# Side chains at the interface: a minibinder for a DUF1398 family protein

The binder covers a largely hydrophobic patch on a DUF1398 family protein from Bacillaceae, where strands carrying tyrosines and branched side chains lie between helices and loops. The binder is a helical protein of 93 residues, and it faces this patch mainly with its third and fourth helices.

Target, possibly one domain of the protein: MLDELSQRGINEYEIEVATGQATYKGVYKEFKTDSQVNLVVSDNFNRKKVLAAIANISLPFLAFLQEIAEAGIVSYRVLIQEKKVLYLGARGEEIEEQLKI

Starting binder: MSEEEKEFIKAVIKILEEPDEGDREEAIKDLVKVLKKMKLDKAEKRIVNQLIEDLEDVLSNPYAIGFILMVLIQLLVDSPKSFDKLLEFLKEQ

Backbone model:
Amino acid sequence: MLDELSQRGINEYEIEVATGQATYKGVYKEFKTDSQVNLVVSDNFNRKKVLAAIANISLPFLAFLQEIAEAGIVSYRVLIQEKKVLYLGARGEEIEEQLKI
Amino acid sequence: MSEEEKEFIKAVIKILEEPDEGDREEAIKDLVKVLKKMKLDKAEKRIVNQLIEDLEDVLSNPYAIGFILMVLIQLLVDSPKSFDKLLEFLKEQ
């Protein structure tokens, strides 16, 4: 366990919205979690729905995933050093959210 | 380091020092309590809650725990200097 902390430089992780599966990317290694759900991602990207889900602080994680799946988000990345989240639609649509330090 | 950062780092170290899965699970509960007291914005709370769920799912996998703890440290400890102090503390153990 201590050896894993010596691996500095995890730059991002990505969530697959349909499954809730996370991929944590280190410099030399990566780790992928098990699938948690099986959601249907809408073919219709809806920016307003994404922004509404982001603004709703009461959503538990799996409910949040369902909301953005219905809005057409296929994945999102947490950019750790940049302190932001990129939400990605199937056709290259992007929505950016800033994390406050 | 702020008192919040000190509590967070102590909770992380407690998890890393526990070889037994059951004791590690209790240490993770302590970390969750510390995280809930921290002043986080809405997006940070969502991200931290997701990381906690993943952490609780991988209790038997110390490698996965280390990755998730590293993400939490990198997101919540602003200063590279504070991160370096954590590494120095761990090397003295």
């Amino acid at each position: 366990m201590l050896d894993e902390l010596s691996q500095r430089g995890i730059n991002e992780y990505e969530i697959e919205v349909a499954t809730g599966q996370a991929t944590y990317k280190g410099v030399y290694k990566e780790f992928k979690t098990d699938s948690q759900v099986n959601l249907v991602v809408s073919d219709n990207f809806n920016r307003k729905k994404v922004l509404a889900a982001i603004a709703n602080i009461s959503l538990p994680f799996l409910a949040f995933l369902q909301e953005i799946a219905e809005a057409g988000i296929v994945s999102y990345r947490v950019l750790i050093q940049e302190k932001k989240v990129l939400y990605l639609g199937a056709r290259g649509e992007e929505i950016e959210e800033q994390l406050k330090i | 380091m702020s008192e919040e950062e000190k509590e967070f780092i102590k909770a992380v170290i407690k998890i890393l020092e526990e070889p037994d899965e059951g004791d590690r699970e209790e240490a993770i509960k302590d970390l969750v309590k510390v995280l809930k007291k921290m002043k986080l914005d809405k997006a940070e709370k969502r991200i931290v809650n997701q990381l906690i769920e993943d952490l609780e799912d991988v209790l038997s996998n110390p490698y996965a725990i280390g990755f998730i703890l590293m993400v939490l440290i990198q997101l919540l400890v602003d200063s590279p200097k504070s991160f370096d102090k954590l590494l120095e503390f761990l090397k003295e153990q």

All structures and binding changes here come from a computational model, not from measurement. Each variant is built on the running best and compared with it. Swapped residues belong to the binder, and the residues they contact belong to the target.

## Methionine 70 to isoleucine, leucine 75 to valine

On helix 4, Met70 rests against target Leu5 and Ile10, and Leu75 against Ile80. The variant is predicted to bind less strongly than the running best. No reliable pose emerges, though either shorter, branched side chain might lose reach.

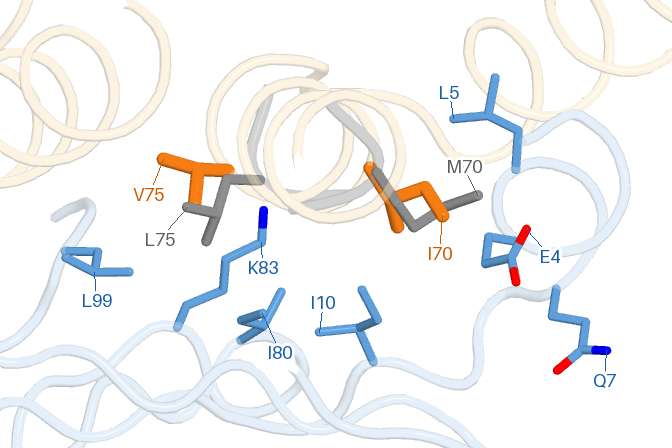
Isoleucine 70 and valine 75 with target Leu5, Ile10 and Ile80; old side chains are gray, new ones orange and target residues blue. In every panel, a dashed line is a polar contact in that particular model; the text follows the consensus of the predictions, so the two can differ.

## Arginine 46 to glycine, leucine 90 to phenylalanine

Arg46, on helix 3, forms a salt bridge with target Glu97, hydrogen-bonds to the Ile54 backbone and lies against Phe64. Leu90, on helix 5, touches Leu2. The predicted binding outlook is strongly negative, and the placement is uncertain. Glycine cannot supply arginine's side-chain interactions and weakens helices, making it the likelier culprit.

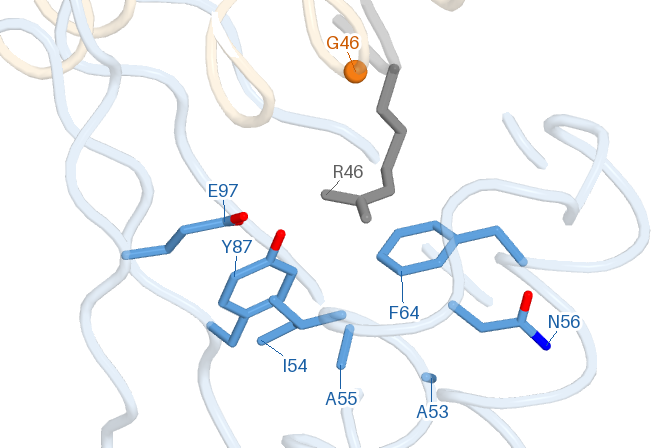
Arginine 46 to glycine, overlaid on the earlier pose, with target Ile54, Phe64 and Glu97.

## Aspartate 78 to phenylalanine, phenylalanine 83 to aspartate

Asp78, in a loop, grazes target Ile101, while Phe83, on helix 5, leans on Arg8. According to the prediction, these swaps make the binder worse at holding the target. Neither new residue finds a steady partner, and binder Gln74 loses its hydrogen bond to the Ile10 backbone, which may contribute.

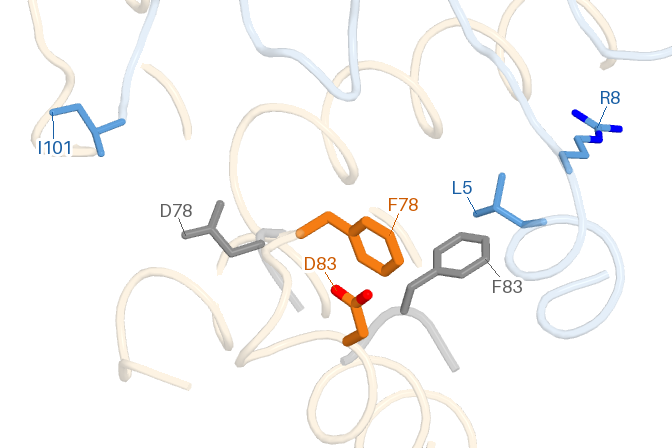
Phenylalanine 78 and aspartate 83 with target Arg8 and Ile101.

## Lysine 42 to glutamate, glutamine 50 to lysine, leucine 51 to threonine, alanine 64 to lysine

Gln50 hydrogen-bonds to target Tyr13 and Tyr24, and Leu51 sits against both. Lys42 touches Ile57, and Ala64 touches Phe31. For this binder, the combination is expected to hinder binding severely. The model cannot settle on a pose, perhaps because lysines are costly to bury among aromatic rings.

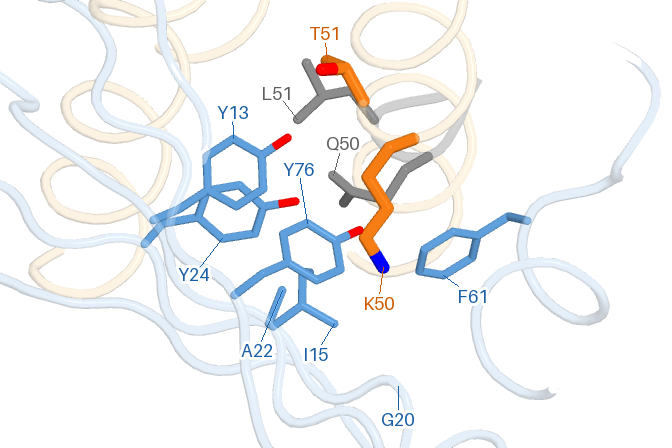
Lysine 50 and threonine 51, overlaid on the earlier pose, with target Tyr13, Tyr24 and Phe61.

## Lysine 42 to leucine, glutamate 44 to isoleucine, leucine 75 to methionine, phenylalanine 83 to serine

The old residues touch target Ile57, Lys100, Ile80 and Arg8 respectively, and Glu44 also hydrogen-bonds to the Ile101 backbone. Carrying these swaps, the binder is predicted to bind worse than the running best. Leu42 keeps Ile57, Ile44 meets Leu99 and Ile101, and Met75 adds Lys83. That packing may not repay the lost hydrogen bond and Ser83's faint contact with Arg8.

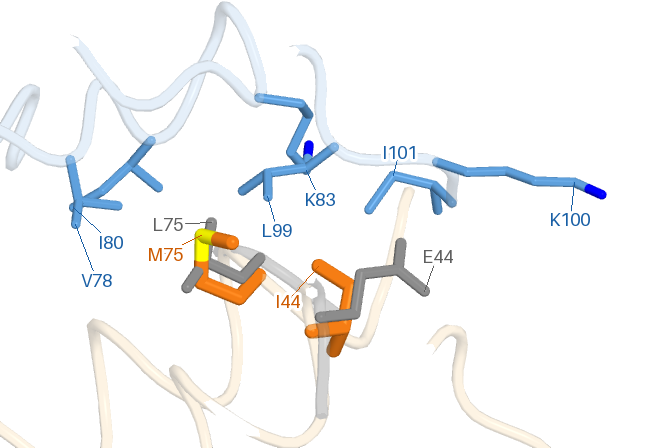
Methionine 75 and isoleucine 44 with target Ile80, Lys83, Leu99 and Ile101.

## Valine 71 to phenylalanine, leucine 90 to valine

Val71, on helix 4, nestles among target Ile10, Tyr13, Tyr24 and Ile80, while Leu90 touches Leu2. In the model, the change seems to hurt badly. No dependable pose results, and a ring may be too large for valine's enclosed site.

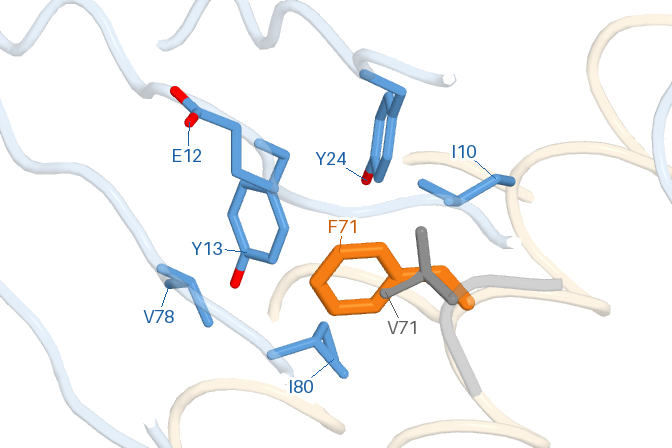
Valine 71 to phenylalanine with target Ile10, Tyr13, Tyr24 and Ile80.

## Glutamine 50 to histidine, glutamine 74 to glutamate, aspartate 78 to glycine, phenylalanine 83 to tyrosine

Gln50 hydrogen-bonds to target Tyr13 and Tyr24, and Gln74 to the Ile10 backbone. Asp78 brushes Ile101, and Phe83 touches Arg8. The variant's computed binding is weaker than the running best's, with no trustworthy pose. Glutamate cannot donate a hydrogen bond as glutamine does, one of several possible causes.

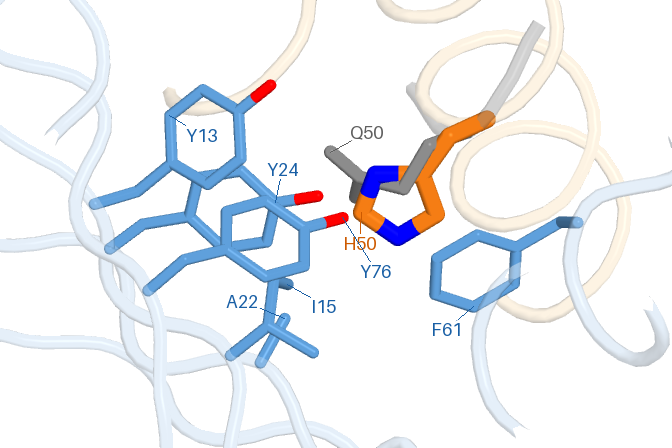
Glutamine 50 to histidine with target Tyr13, Tyr24 and Phe61.

## Alanine 43 to aspartate, alanine 64 to leucine

Ala43 lies against target Glu97, and Ala64 against Phe31. The modelled outlook for binding is very poor. The pose is unresolved, but aspartate could repel Glu97 and leucine could crowd Phe31.

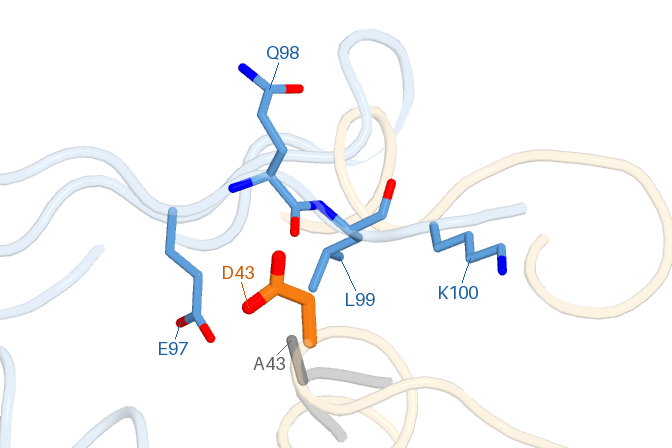
Alanine 43 to aspartate, overlaid on the earlier pose, with target Glu97 and Leu99.

## Isoleucine 65 to alanine, leucine 75 to tyrosine, proline 80 to tryptophan, leucine 87 to tryptophan

Leu75 contacts target Ile80, whereas Ile65, Pro80 and Leu87 only skim Met1, Arg8 and Leu5. The prediction is that the binder becomes much worse at holding the target. It has no convincing placement, and the bulky rings might disturb either the interface or its own fold.

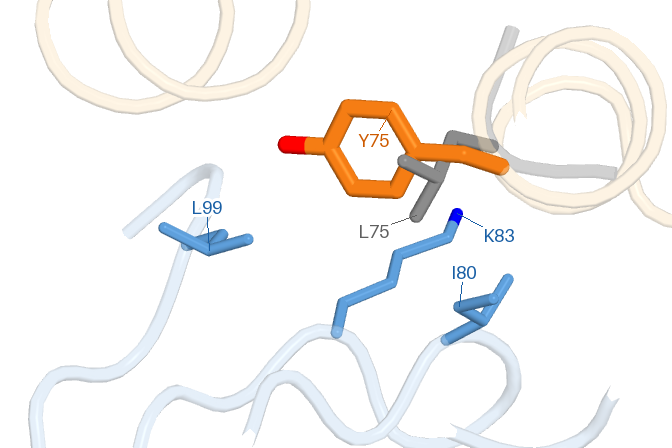
Leucine 75 to tyrosine with target Ile80, Lys83 and Leu99.

## Phenylalanine 67 to valine, methionine 70 to isoleucine

Phe67, on helix 4, spreads across target Ile10, Tyr24, Lys29, Glu30 and Phe31. Met70 touches Leu5 and Ile10. For this binder, the pair is predicted to help binding, and the variant becomes the running best.

Val67 keeps Ile10, Tyr24 and Phe31, Ile70 keeps Ile10, and binder Ile68 now reaches Phe31. Smaller side chains may let the helix seat better. Ile70 also appeared in a weaker variant with Val75, so the accompanying swap appears to matter.

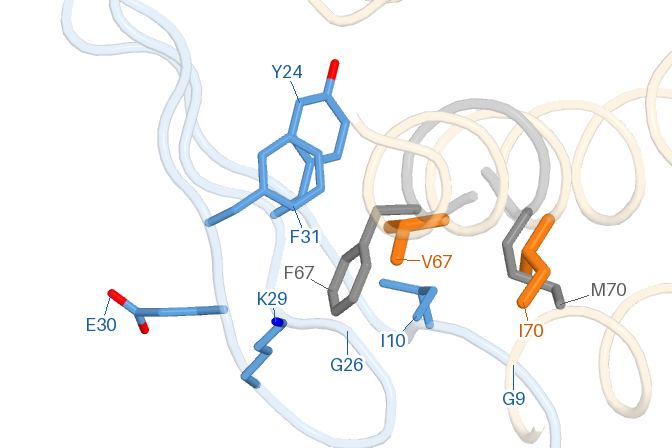
Valine 67 and isoleucine 70 with target Ile10, Tyr24 and Phe31.

## Isoleucine 68 to threonine, valine 77 to glycine

Ile68 packs against target Tyr24 and Phe31, while Val77, in a loop, has no lasting target contact. With these swaps, the binder is expected to bind far worse than the running best. No firm pose is found. Threonine may suit the aromatic patch poorly, or glycine may loosen the loop.

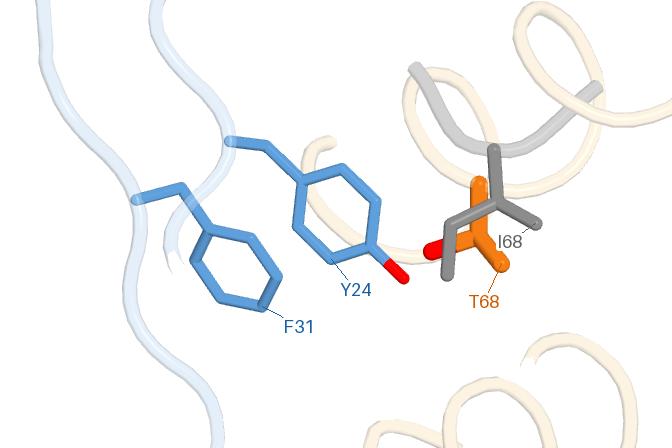
Isoleucine 68 to threonine with target Tyr24 and Phe31.

## Isoleucine 68 to threonine, leucine 90 to isoleucine

Ile68 sits against target Tyr24 and Phe31, and Leu90 just brushes Tyr28. The change seems to hurt predicted binding greatly, again leaving the pose uncertain. Threonine 68 is shared with the previous variant, suggesting that this position needs a hydrophobic side chain, although it is never tested alone.

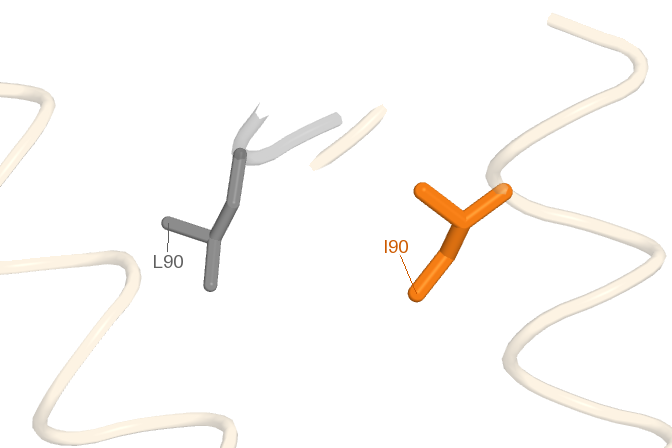
Leucine 90 to isoleucine, overlaid on the earlier pose, with no target residue near enough to draw.

## Glutamate 53 to histidine, valine 67 to isoleucine

Glu53, on helix 3, touches target Phe61, and Val67 touches Ile10, Tyr24 and Phe31. The variant is predicted to bind about as strongly as the running best, which stays in place. His53 hydrogen-bonds to Gln36 and reaches Leu62, while Ile67 keeps valine's partners. Contacts lost by binder Glu44 and Asp54 may offset the gains.

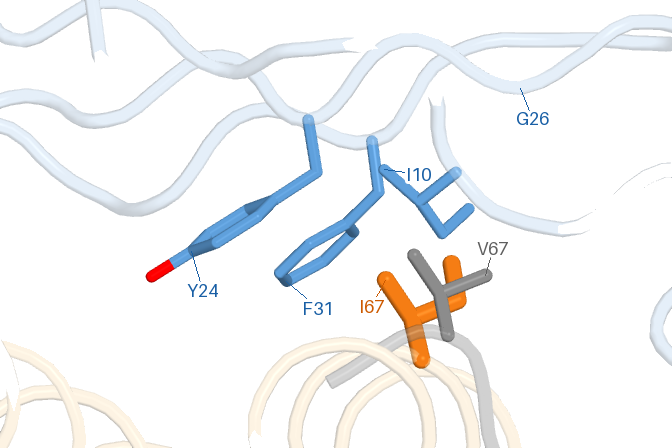
Valine 67 to isoleucine with target Ile10, Tyr24 and Phe31.

## Aspartate 57 to serine, tyrosine 63 to arginine

Asp57, on helix 3, lies near the like-charged target Asp34. Tyr63, on helix 4, touches Tyr28 and hydrogen-bonds to the backbone of Val27 and Lys29. The computed outlook for binding is sharply negative. Serine should ease the repulsion, which casts suspicion on arginine, but without a credible pose the loss is unexplained.

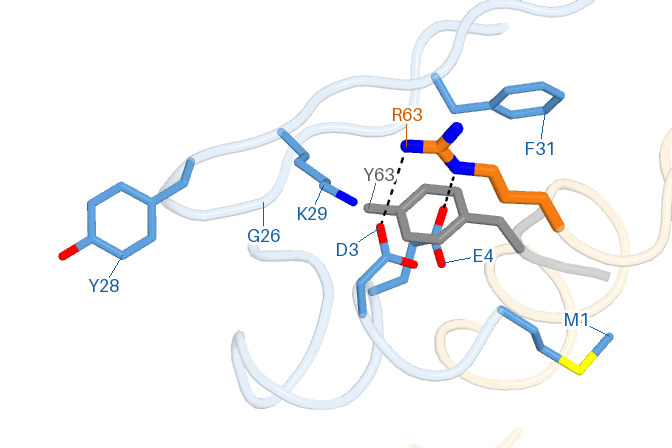
Tyrosine 63 to arginine with target Tyr28, Lys29 and Phe31.

## Glutamate 53 to histidine, aspartate 57 to phenylalanine

Glu53 touches target Phe61, and Asp57 faces Asp34. According to the prediction, these swaps make the binder better at holding the target, and both are carried forward.

His53 hydrogen-bonds to Gln36 and lies against Phe61 and Leu62, while Phe57 covers Asp34 and Gln36. Replacing repulsion with packing plausibly helps. His53 gave no net gain alongside Ile67, which points toward Phe57 without isolating it.

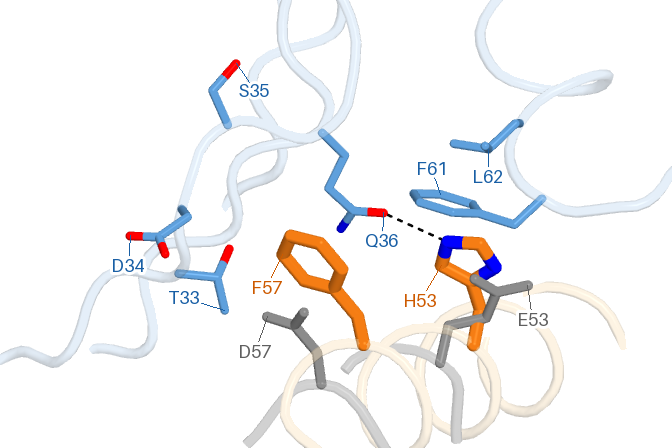
Phenylalanine 57 and histidine 53 with target Asp34, Gln36, Phe61 and Leu62.

## Isoleucine 47 to leucine, asparagine 49 to isoleucine, valine 58 to asparagine, tyrosine 63 to lysine

On helix 3, Ile47 touches target Val85, Asn49 hydrogen-bonds to the Leu59 backbone, and Val58 grazes Thr33. Tyr63 now rests on Leu2 and Phe31. Together, the swaps are expected to help binding, giving a new running best.

Leu47 reaches Val78 and Leu99 as well as Val85, and Ile49 meets Pro60. Asn58 remains marginal, Lys63 keeps Phe31, and binder Glu44 gains a salt bridge with Lys100. Fuller hydrophobic packing is a likely contributor. Lys63 also suggests that positive charge alone does not explain the Arg63 result.

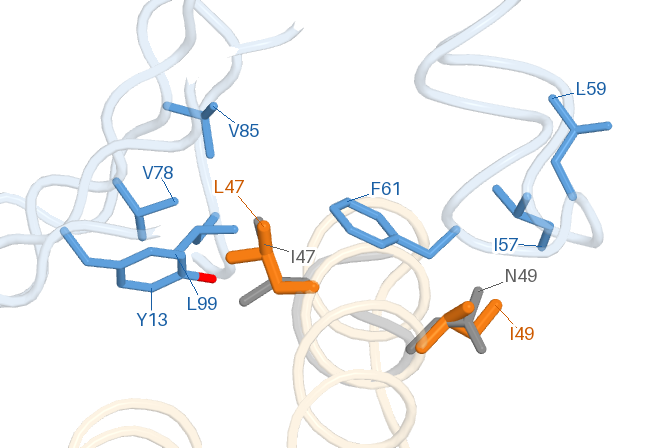
Leucine 47 and isoleucine 49 with target Leu59, Val78, Val85 and Leu99.

## Glutamate 44 to glutamine, aspartate 54 to isoleucine

Glu44 pairs with target Lys100, and Asp54 hydrogen-bonds to Gln36. Carrying these swaps, the binder is modelled as binding worse than the running best. Gln44 has no stable partner, and the binder's new Ile54 touches Phe61 instead of Gln36. That packing probably does not replace the lost polar links.

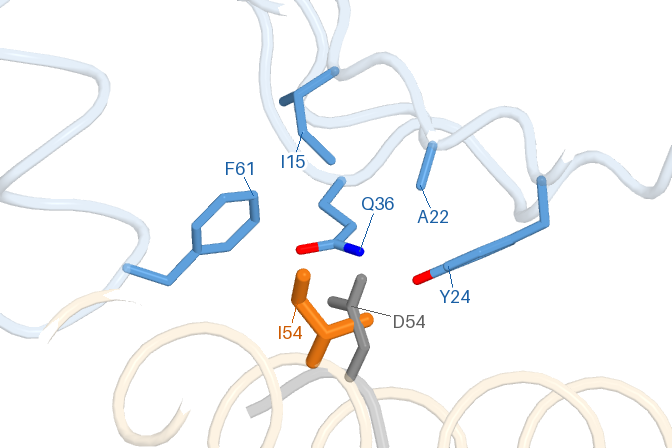
Aspartate 54 to isoleucine with target Gln36 and Phe61.

## Lysine 42 to aspartate, phenylalanine 57 to asparagine, isoleucine 70 to tyrosine, aspartate 84 to tyrosine

Lys42 touches target Ile57, Phe57 covers Asp34 and Gln36, and Ile70 meets Leu5. Asp84 now has no steady partner. The change seems to hurt predicted binding. Asp42 keeps its contact, Tyr70 adds Gly9 and Ile10, and Tyr84 finds nothing. Asn57 only grazes Gln36, and binder Asp54 loses its bond there, so a looser grip on that loop may be responsible.

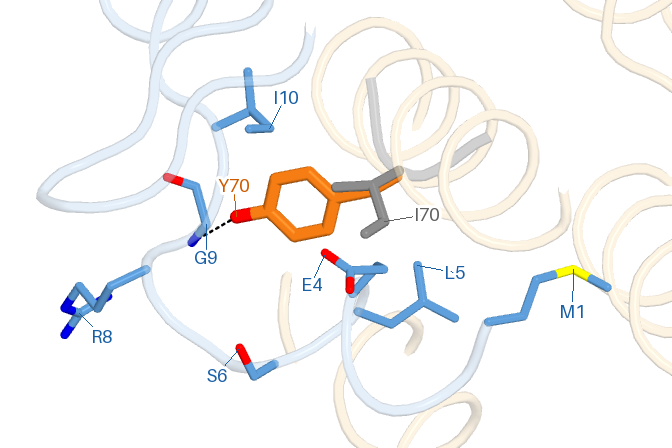
Isoleucine 70 to tyrosine with target Leu5, Gly9 and Ile10.

## What this target wants from a binder

The best design carries Leu47, Ile49, His53, Phe57, Asn58, Lys63, Val67 and Ile70. It is predicted to bind far better than the start, with a confidently modelled interface.

Final binder: MSEEEKEFIKAVIKILEEPDEGDREEAIKDLVKVLKKMKLDKAEKRLVIQLIHDLEFNLSNPKAIGVILIVLIQLLVDSPKSFDKLLEFLKEQ

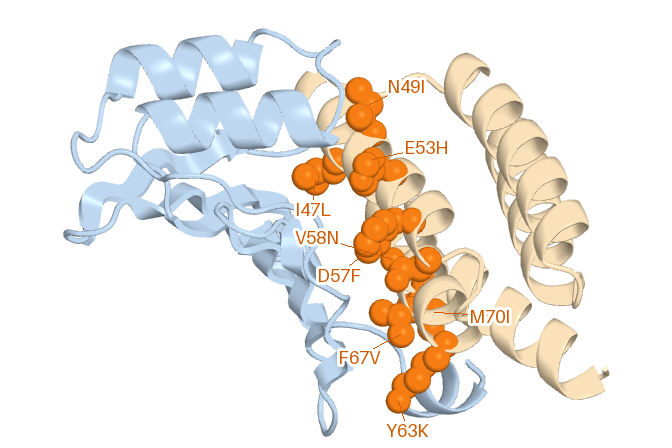
The final complex, with the target pale blue, the binder pale orange and side chains that differ from the start as orange spheres.

Because the swaps came in groups, preferences at single positions are inferences. On helix 4, the predictions favor modest hydrophobic side chains: Ala64, Val67, Ile68 and Val71 over target Ile10, Tyr13, Tyr24 and Phe31, flanked by Ile70 on Leu5 and Leu75 on Ile80. Binder Gln74 adds a hydrogen bond to the Ile10 backbone.

On helix 3, they favor Leu47 against target Val78, Val85 and Leu99, Ile49 against Pro60, and Leu51 against Tyr13. Polar links surround this packing: binder Arg46 with Glu97, Glu44 with Lys100, Gln50 with Tyr13, and His53 and Asp54 with Gln36, beside the ring of Phe57.

The predictions argue against extra bulk at binder positions 64, 71 and 75, polar residues at 51 and 68, acids facing target Glu97 or Asp34, and giving up the salt bridges.